User: Which surface of the target does this minibinder cover? The target is S-adenosylmethionine decarboxylase proenzyme from Thermoplasmatales, and the binder has 94 residues.

Target sequence: MEVGVGIHIIADFYGVDSELIATTERMYPIIEGAVEYGRLTKISSDYYQFRPKGASGIVLLAESHLSFHTWPEYGLVTLDIYTCGDPKTADDAFAYLVDKLRPTSISTRKIVRGDMIEEAGENQIEEAALH

Starting binder: GVLEMKGKGFTLEVYNLEKLSPEDQKEILKVIRKVKKDVEREMKENPEKFEQPFFLIKSFDVSLKSGRKARLVVLYDNDNGEPVVLVYVFIINQ

Reply: It covers a helical face and the strands beside it. Target residues Y37, F94, A95, Y96 and V98 in the helices, with I9 and I106 in the strands, offer a largely nonpolar surface, bordered by charged K88, D91, D92, D99, R102 and K110. The binder meets it mainly with side chains from its own strands. All structures and outcomes here are computed predictions rather than measurements, and real binding may differ.

User: What does L75I/Y88Q do to the binder?

Reply: Predicted affinity falls sharply against the starting design, which is the current lead. Binder L75 rests against target F94, while binder Y88 contacts target Y37 and A95 and hydrogen-bonds to D92. The mutant has no reliable placement. Losing the ring or changing the leucine's branching could spoil the fit, but the pair does not separate these effects.

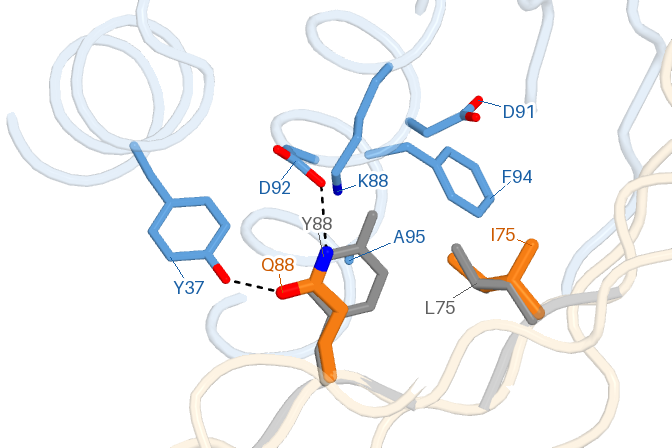
L75I/Y88Q near target Y37, D92, F94 and A95, with old side chains gray, new ones orange and target residues blue. Here and below, any dashes link polar atoms that lie close in one sampled model; the text goes by what most predictions agree on, which may be fewer bonds.

User: And Y88F alone?

Reply: Computed binding goes down steeply. Phenylalanine keeps the ring but lacks the hydroxyl that bonds to target D92, and the binder's position becomes uncertain. That hydrogen bond probably helps hold the ring in place.

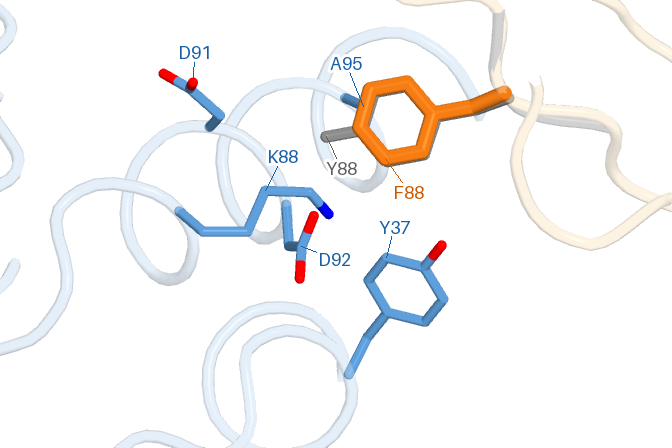
Y88F beside target Y37, D92 and A95.

User: What about D79E, in a loop?

Reply: Predicted affinity is about level, so the lead stays. Binder D79 forms a salt bridge with target K110, whereas the longer glutamate touches the lysine without one. The bridge seems to contribute little.

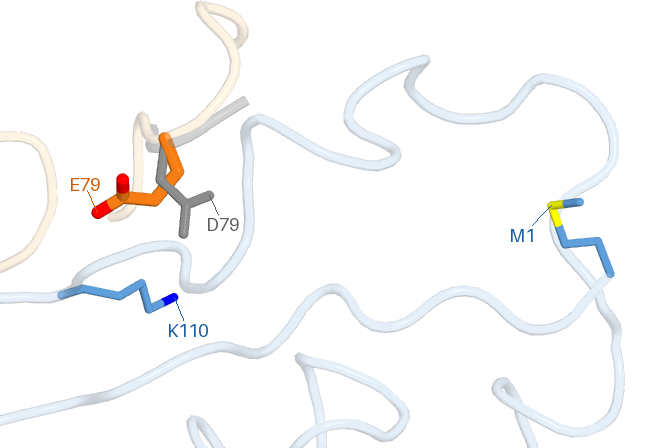
D79E with target M1 and K110.

User: How does D79G/Y88F fare?

Reply: It is far inferior by the score, with no dependable binding geometry. Glycine removes the carboxylate facing target K110, and phenylalanine removes the hydroxyl facing target D92. Y88F already causes a large loss alone, so the glycine's share is unknown.

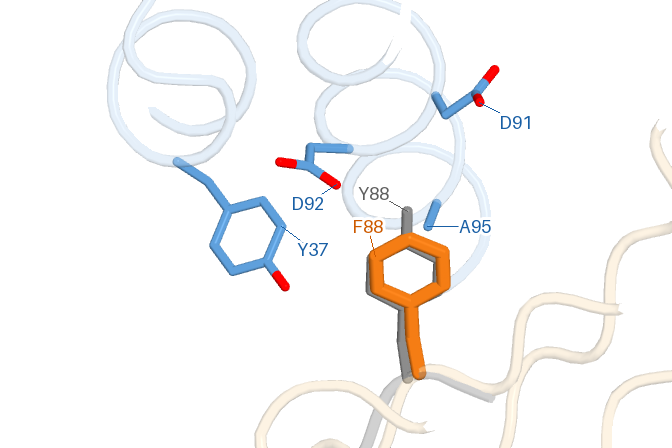
Y88F among target Y37, D91, D92 and A95.

User: What happens with D79Q?

Reply: Computed binding is essentially unchanged, and the mutation is not kept. Neutral glutamine still touches target K110 but gives up the salt bridge, while binder Y88 gains a hydrogen bond to target K88. A negative charge at binder position 79 appears dispensable.

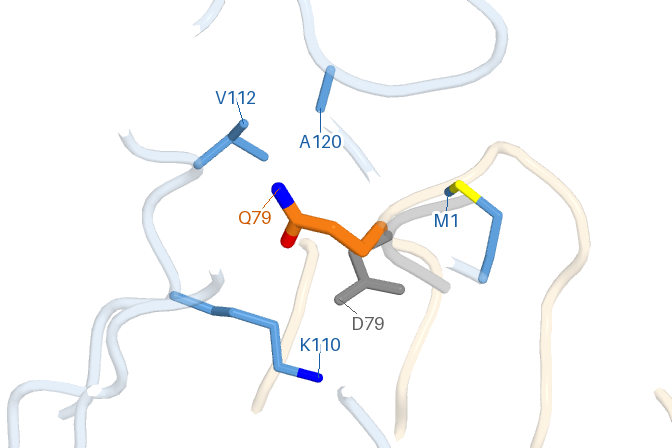
D79Q with target M1, K110, V112 and A120.

User: And F90I?

Reply: It is predicted to weaken binding greatly. Binder F90 lies across target Y37, A95, Y96 and D99, and the mutant cannot be placed with confidence. Isoleucine is also hydrophobic, but its shorter, branched shape probably cannot cover that patch as a flat ring does.

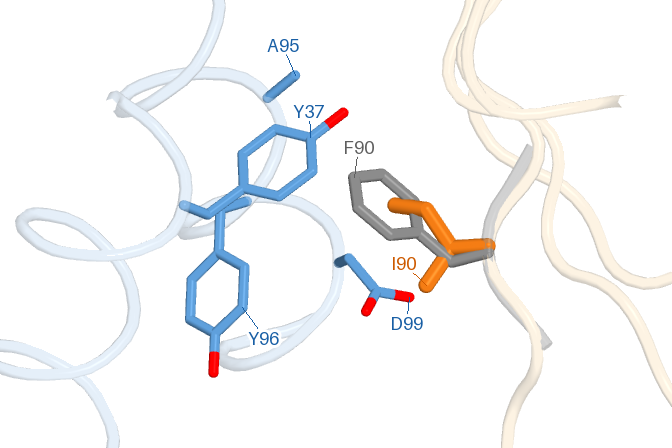
F90I laid onto the earlier design's pose, near target Y37, A95, Y96 and D99.

User: What comes of F54I/L75F?

Reply: The modelled interface deteriorates severely. In the lead, binder F54 nestles among target I9, F94 and K110, with a backbone hydrogen bond to T108, and binder L75 also meets F94. The mutant trades a ring at one site for a ring at the other, but its contacts are too uncertain to assign blame.

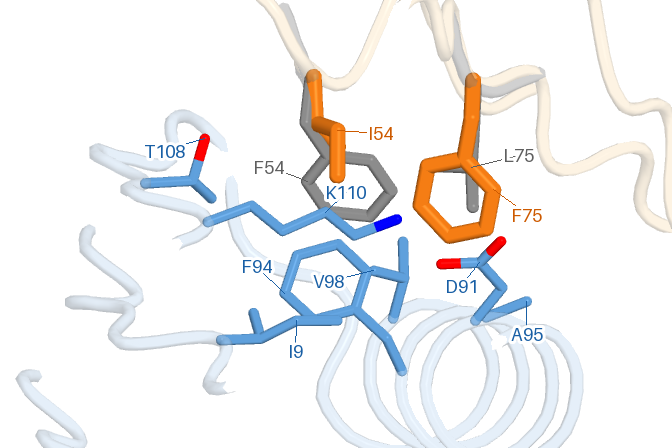
F54I/L75F overlaid on the earlier pose, with target I9, F94, V98, T108 and K110.

User: What does Y15N do?

Reply: Predicted affinity rises, and this mutant becomes the current lead. The binder's tyrosine only grazes target K88 and D92, whereas asparagine hydrogen-bonds to K88. A compact polar group seems to suit this charged border better than a loosely engaged ring.

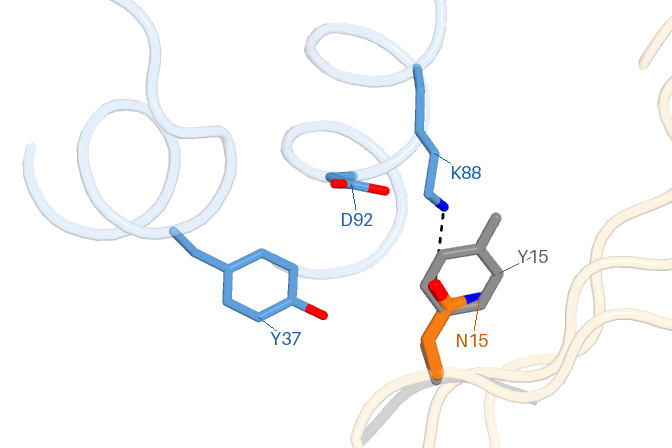
Y15N beside target Y37, K88 and D92.

User: And L75F/I91P on top of that?

Reply: The modelled interface improves greatly, and both mutations join Y15N in the current lead. Where leucine reaches only target F94, binder F75 contacts F94, A95 and V98. Binder position 91 has no persistent target contact before or after. Elsewhere, binder F54 loses its backbone bond to target T108, binder V73 leaves target A95, and binder L86 leaves target D91. Fuller coverage of the nonpolar helix face plausibly outweighs these losses, though proline may contribute indirectly. Evidently F75 can fit here, which casts suspicion on F54I in the earlier pair.

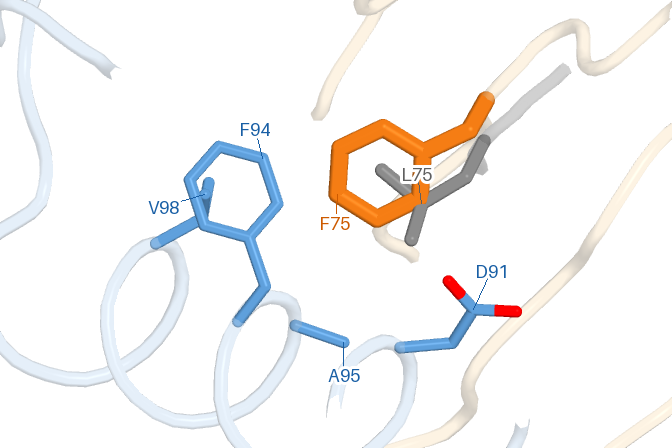
L75F against target D91, F94, A95 and V98.

User: How does D79E behave in this background?

Reply: Computed binding holds about steady, and the lead is retained. Binder D79 now has no lasting contact with the target. Glutamate reaches target K110, but that touch brings no evident benefit.

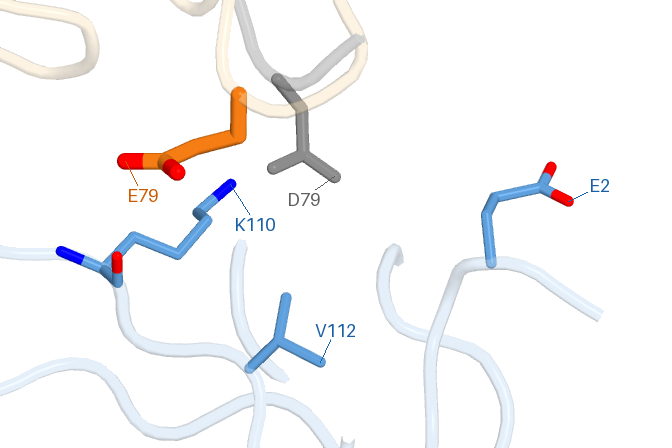
D79E near target E2, K110 and V112.

User: What about N80S, next door?

Reply: Predicted affinity falls a long way, and the complex has no trustworthy arrangement. Binder N80 makes no consistent target contact in the lead, so the contacts do not explain this result.

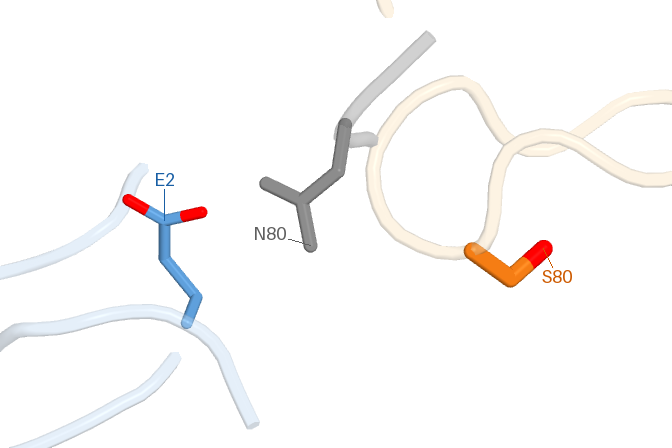
N80S placed on the earlier pose, with target E2.

User: And N80S/I92V?

Reply: This mutant is also far inferior by the score, and its placement is uncertain. Binder I92 only brushes target R102 in the lead. Shortening it to valine does not rescue N80S, which alone could account for the loss.

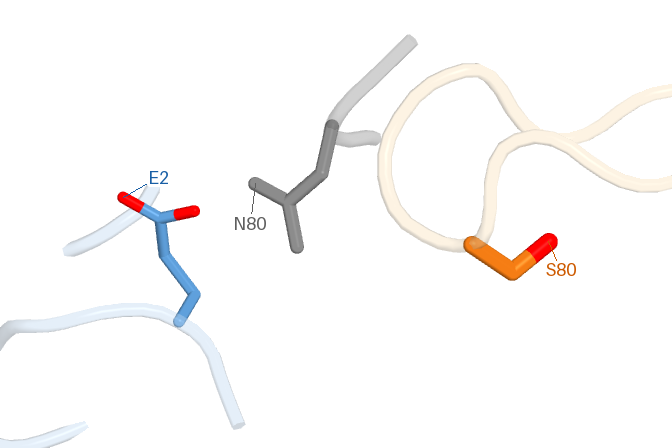
N80S superimposed on the earlier pose, near target E2.

User: What happens with the reversions N15Y/F75L?

Reply: Computed binding goes down. Binder Y15 touches target K88 without the hydrogen bond, and binder L75 keeps target F94 but gives up A95 and V98. Binder F54 trades packing against target T108 for its old backbone bond, and binder V73 and L86 regain their former contacts. Since P91 remains, the proline alone does not reproduce the lead's advantage.

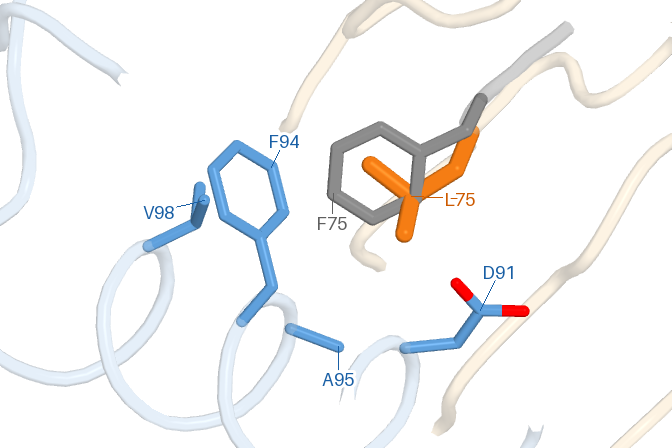
F75L with target D91, F94, A95 and V98.

User: How about D77Q/Y88R?

Reply: The pair is predicted to weaken binding drastically, leaving no credible binding mode. Glutamine removes a negative charge near target D91, but also the salt bridge to target K110. Arginine could in principle pair with target D92, yet is probably a poor substitute for a ring against Y37 and A95. Either mutation could be responsible.

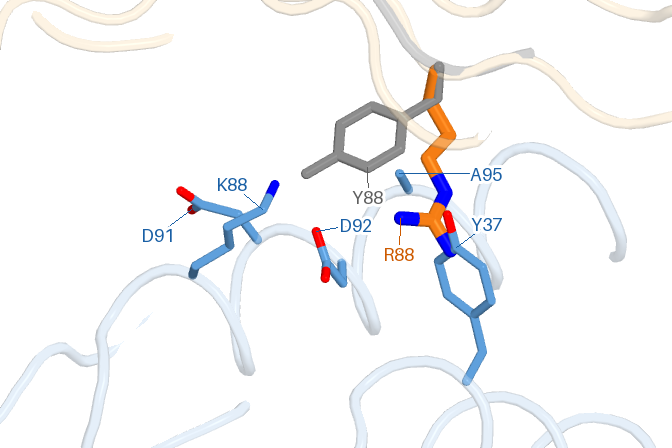
Y88R laid onto the earlier pose, among target Y37, K88, D91, D92 and A95.

User: What does Q52E/F90M give?

Reply: The modelled interface deteriorates. Binder Q52 skims target T108, and glutamate has no stable contact. Binder M90 keeps target Y37, Y96 and D99 but loses A95. Flexible methionine may fill the patch less completely than phenylalanine, although the added charge could also matter.

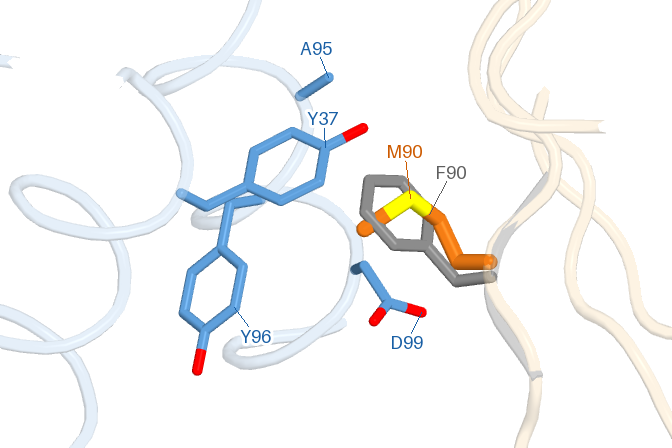
F90M beside target Y37, A95, Y96 and D99.

User: And F54Q?

Reply: Predicted affinity falls heavily. The lead's F54 sits against target I9, F94, T108 and K110, and with glutamine the binder has no well-defined position. This single mutation suggests that the site between helix and strands needs a large nonpolar group.

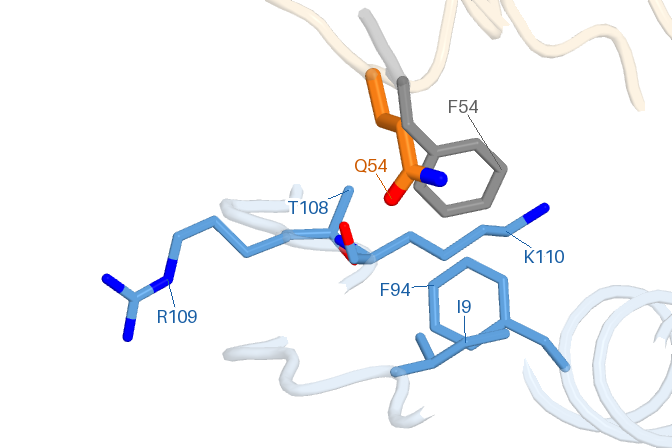
F54Q among target I9, F94, T108, R109 and K110.

User: What does Y88F do in the current lead?

Reply: Computed binding goes down, though less dramatically than in the starting design. The ring stays against target D92 and A95 and picks up D91, but loses Y37 and the hydrogen bond to D92. The hydroxyl therefore appears useful in both backgrounds.

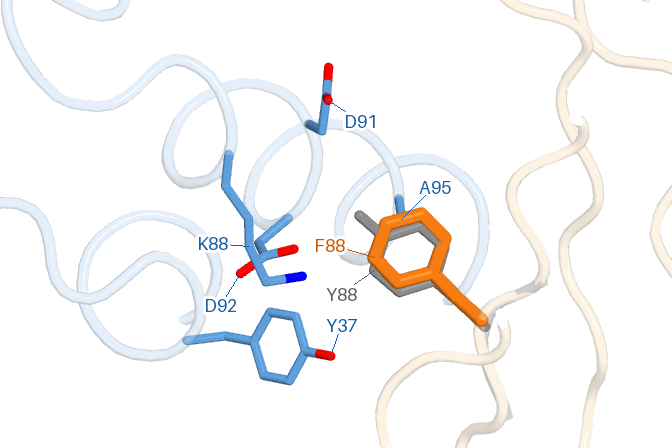
Y88F with target Y37, K88, D91, D92 and A95.

User: And Q52Y/F90Y?

Reply: It is far inferior by the score, and no placement is convincing. One tyrosine adds bulk where binder Q52 scarcely reaches target T108. The other adds a hydroxyl to the ring facing target Y37, A95, Y96 and D99. Crowding or burial of that hydroxyl could be costly, but neither mutation is tested alone.

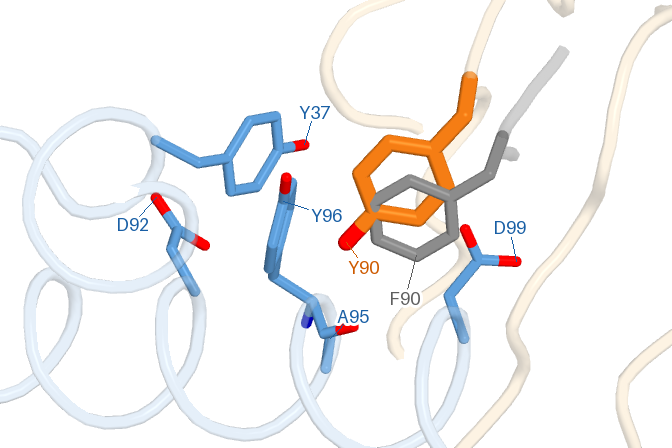
F90Y overlaid on the earlier pose, near target Y37, A95, Y96 and D99.

User: Which design comes out best, and what does this target want from a binder?

Reply: The best carries Y15N/L75F/I91P, with a confidently modelled interface and predicted affinity far above the start.

Final binder: GVLEMKGKGFTLEVNNLEKLSPEDQKEILKVIRKVKKDVEREMKENPEKFEQPFFLIKSFDVSLKSGRKARLVVFYDNDNGEPVVLVYVFPINQ

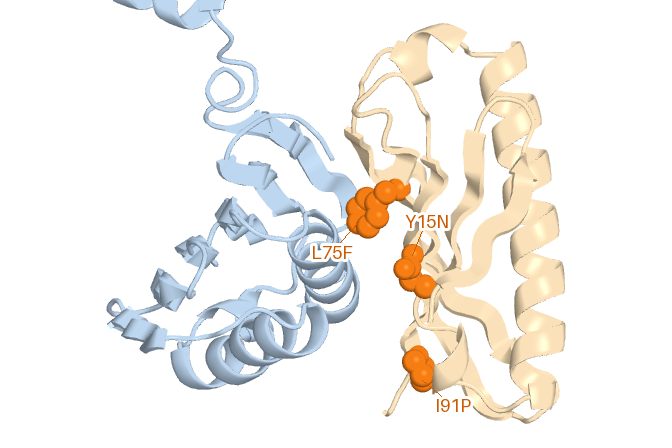
The whole final complex, with the target pale blue, the binder pale orange and side chains that differ from the start as orange spheres.

The predictions favor an aromatic core on the binder's strands: F54 against target I9 and F94, F75 over target F94, A95 and V98, and F90 across target Y37, A95 and Y96. At binder position 88 they favor tyrosine, which combines ring packing with a hydrogen bond to target D92. The support for F75 comes only from paired mutations.

At the border, they favor a small polar residue, binder N15, bonding to target K88. Salt bridges from binder D61 to target R102 and binder D77 to target K110 persist, as does the packing of binder L56 and V73 against target V98, though none is tested alone. Binder position 79 tolerates glutamate or glutamine.

The predictions argue against replacing the rings at binder positions 54 and 90, removing the hydroxyl of binder Y88, or introducing N80S, whose computed cost shows that a residue without steady target contacts is not necessarily free to change.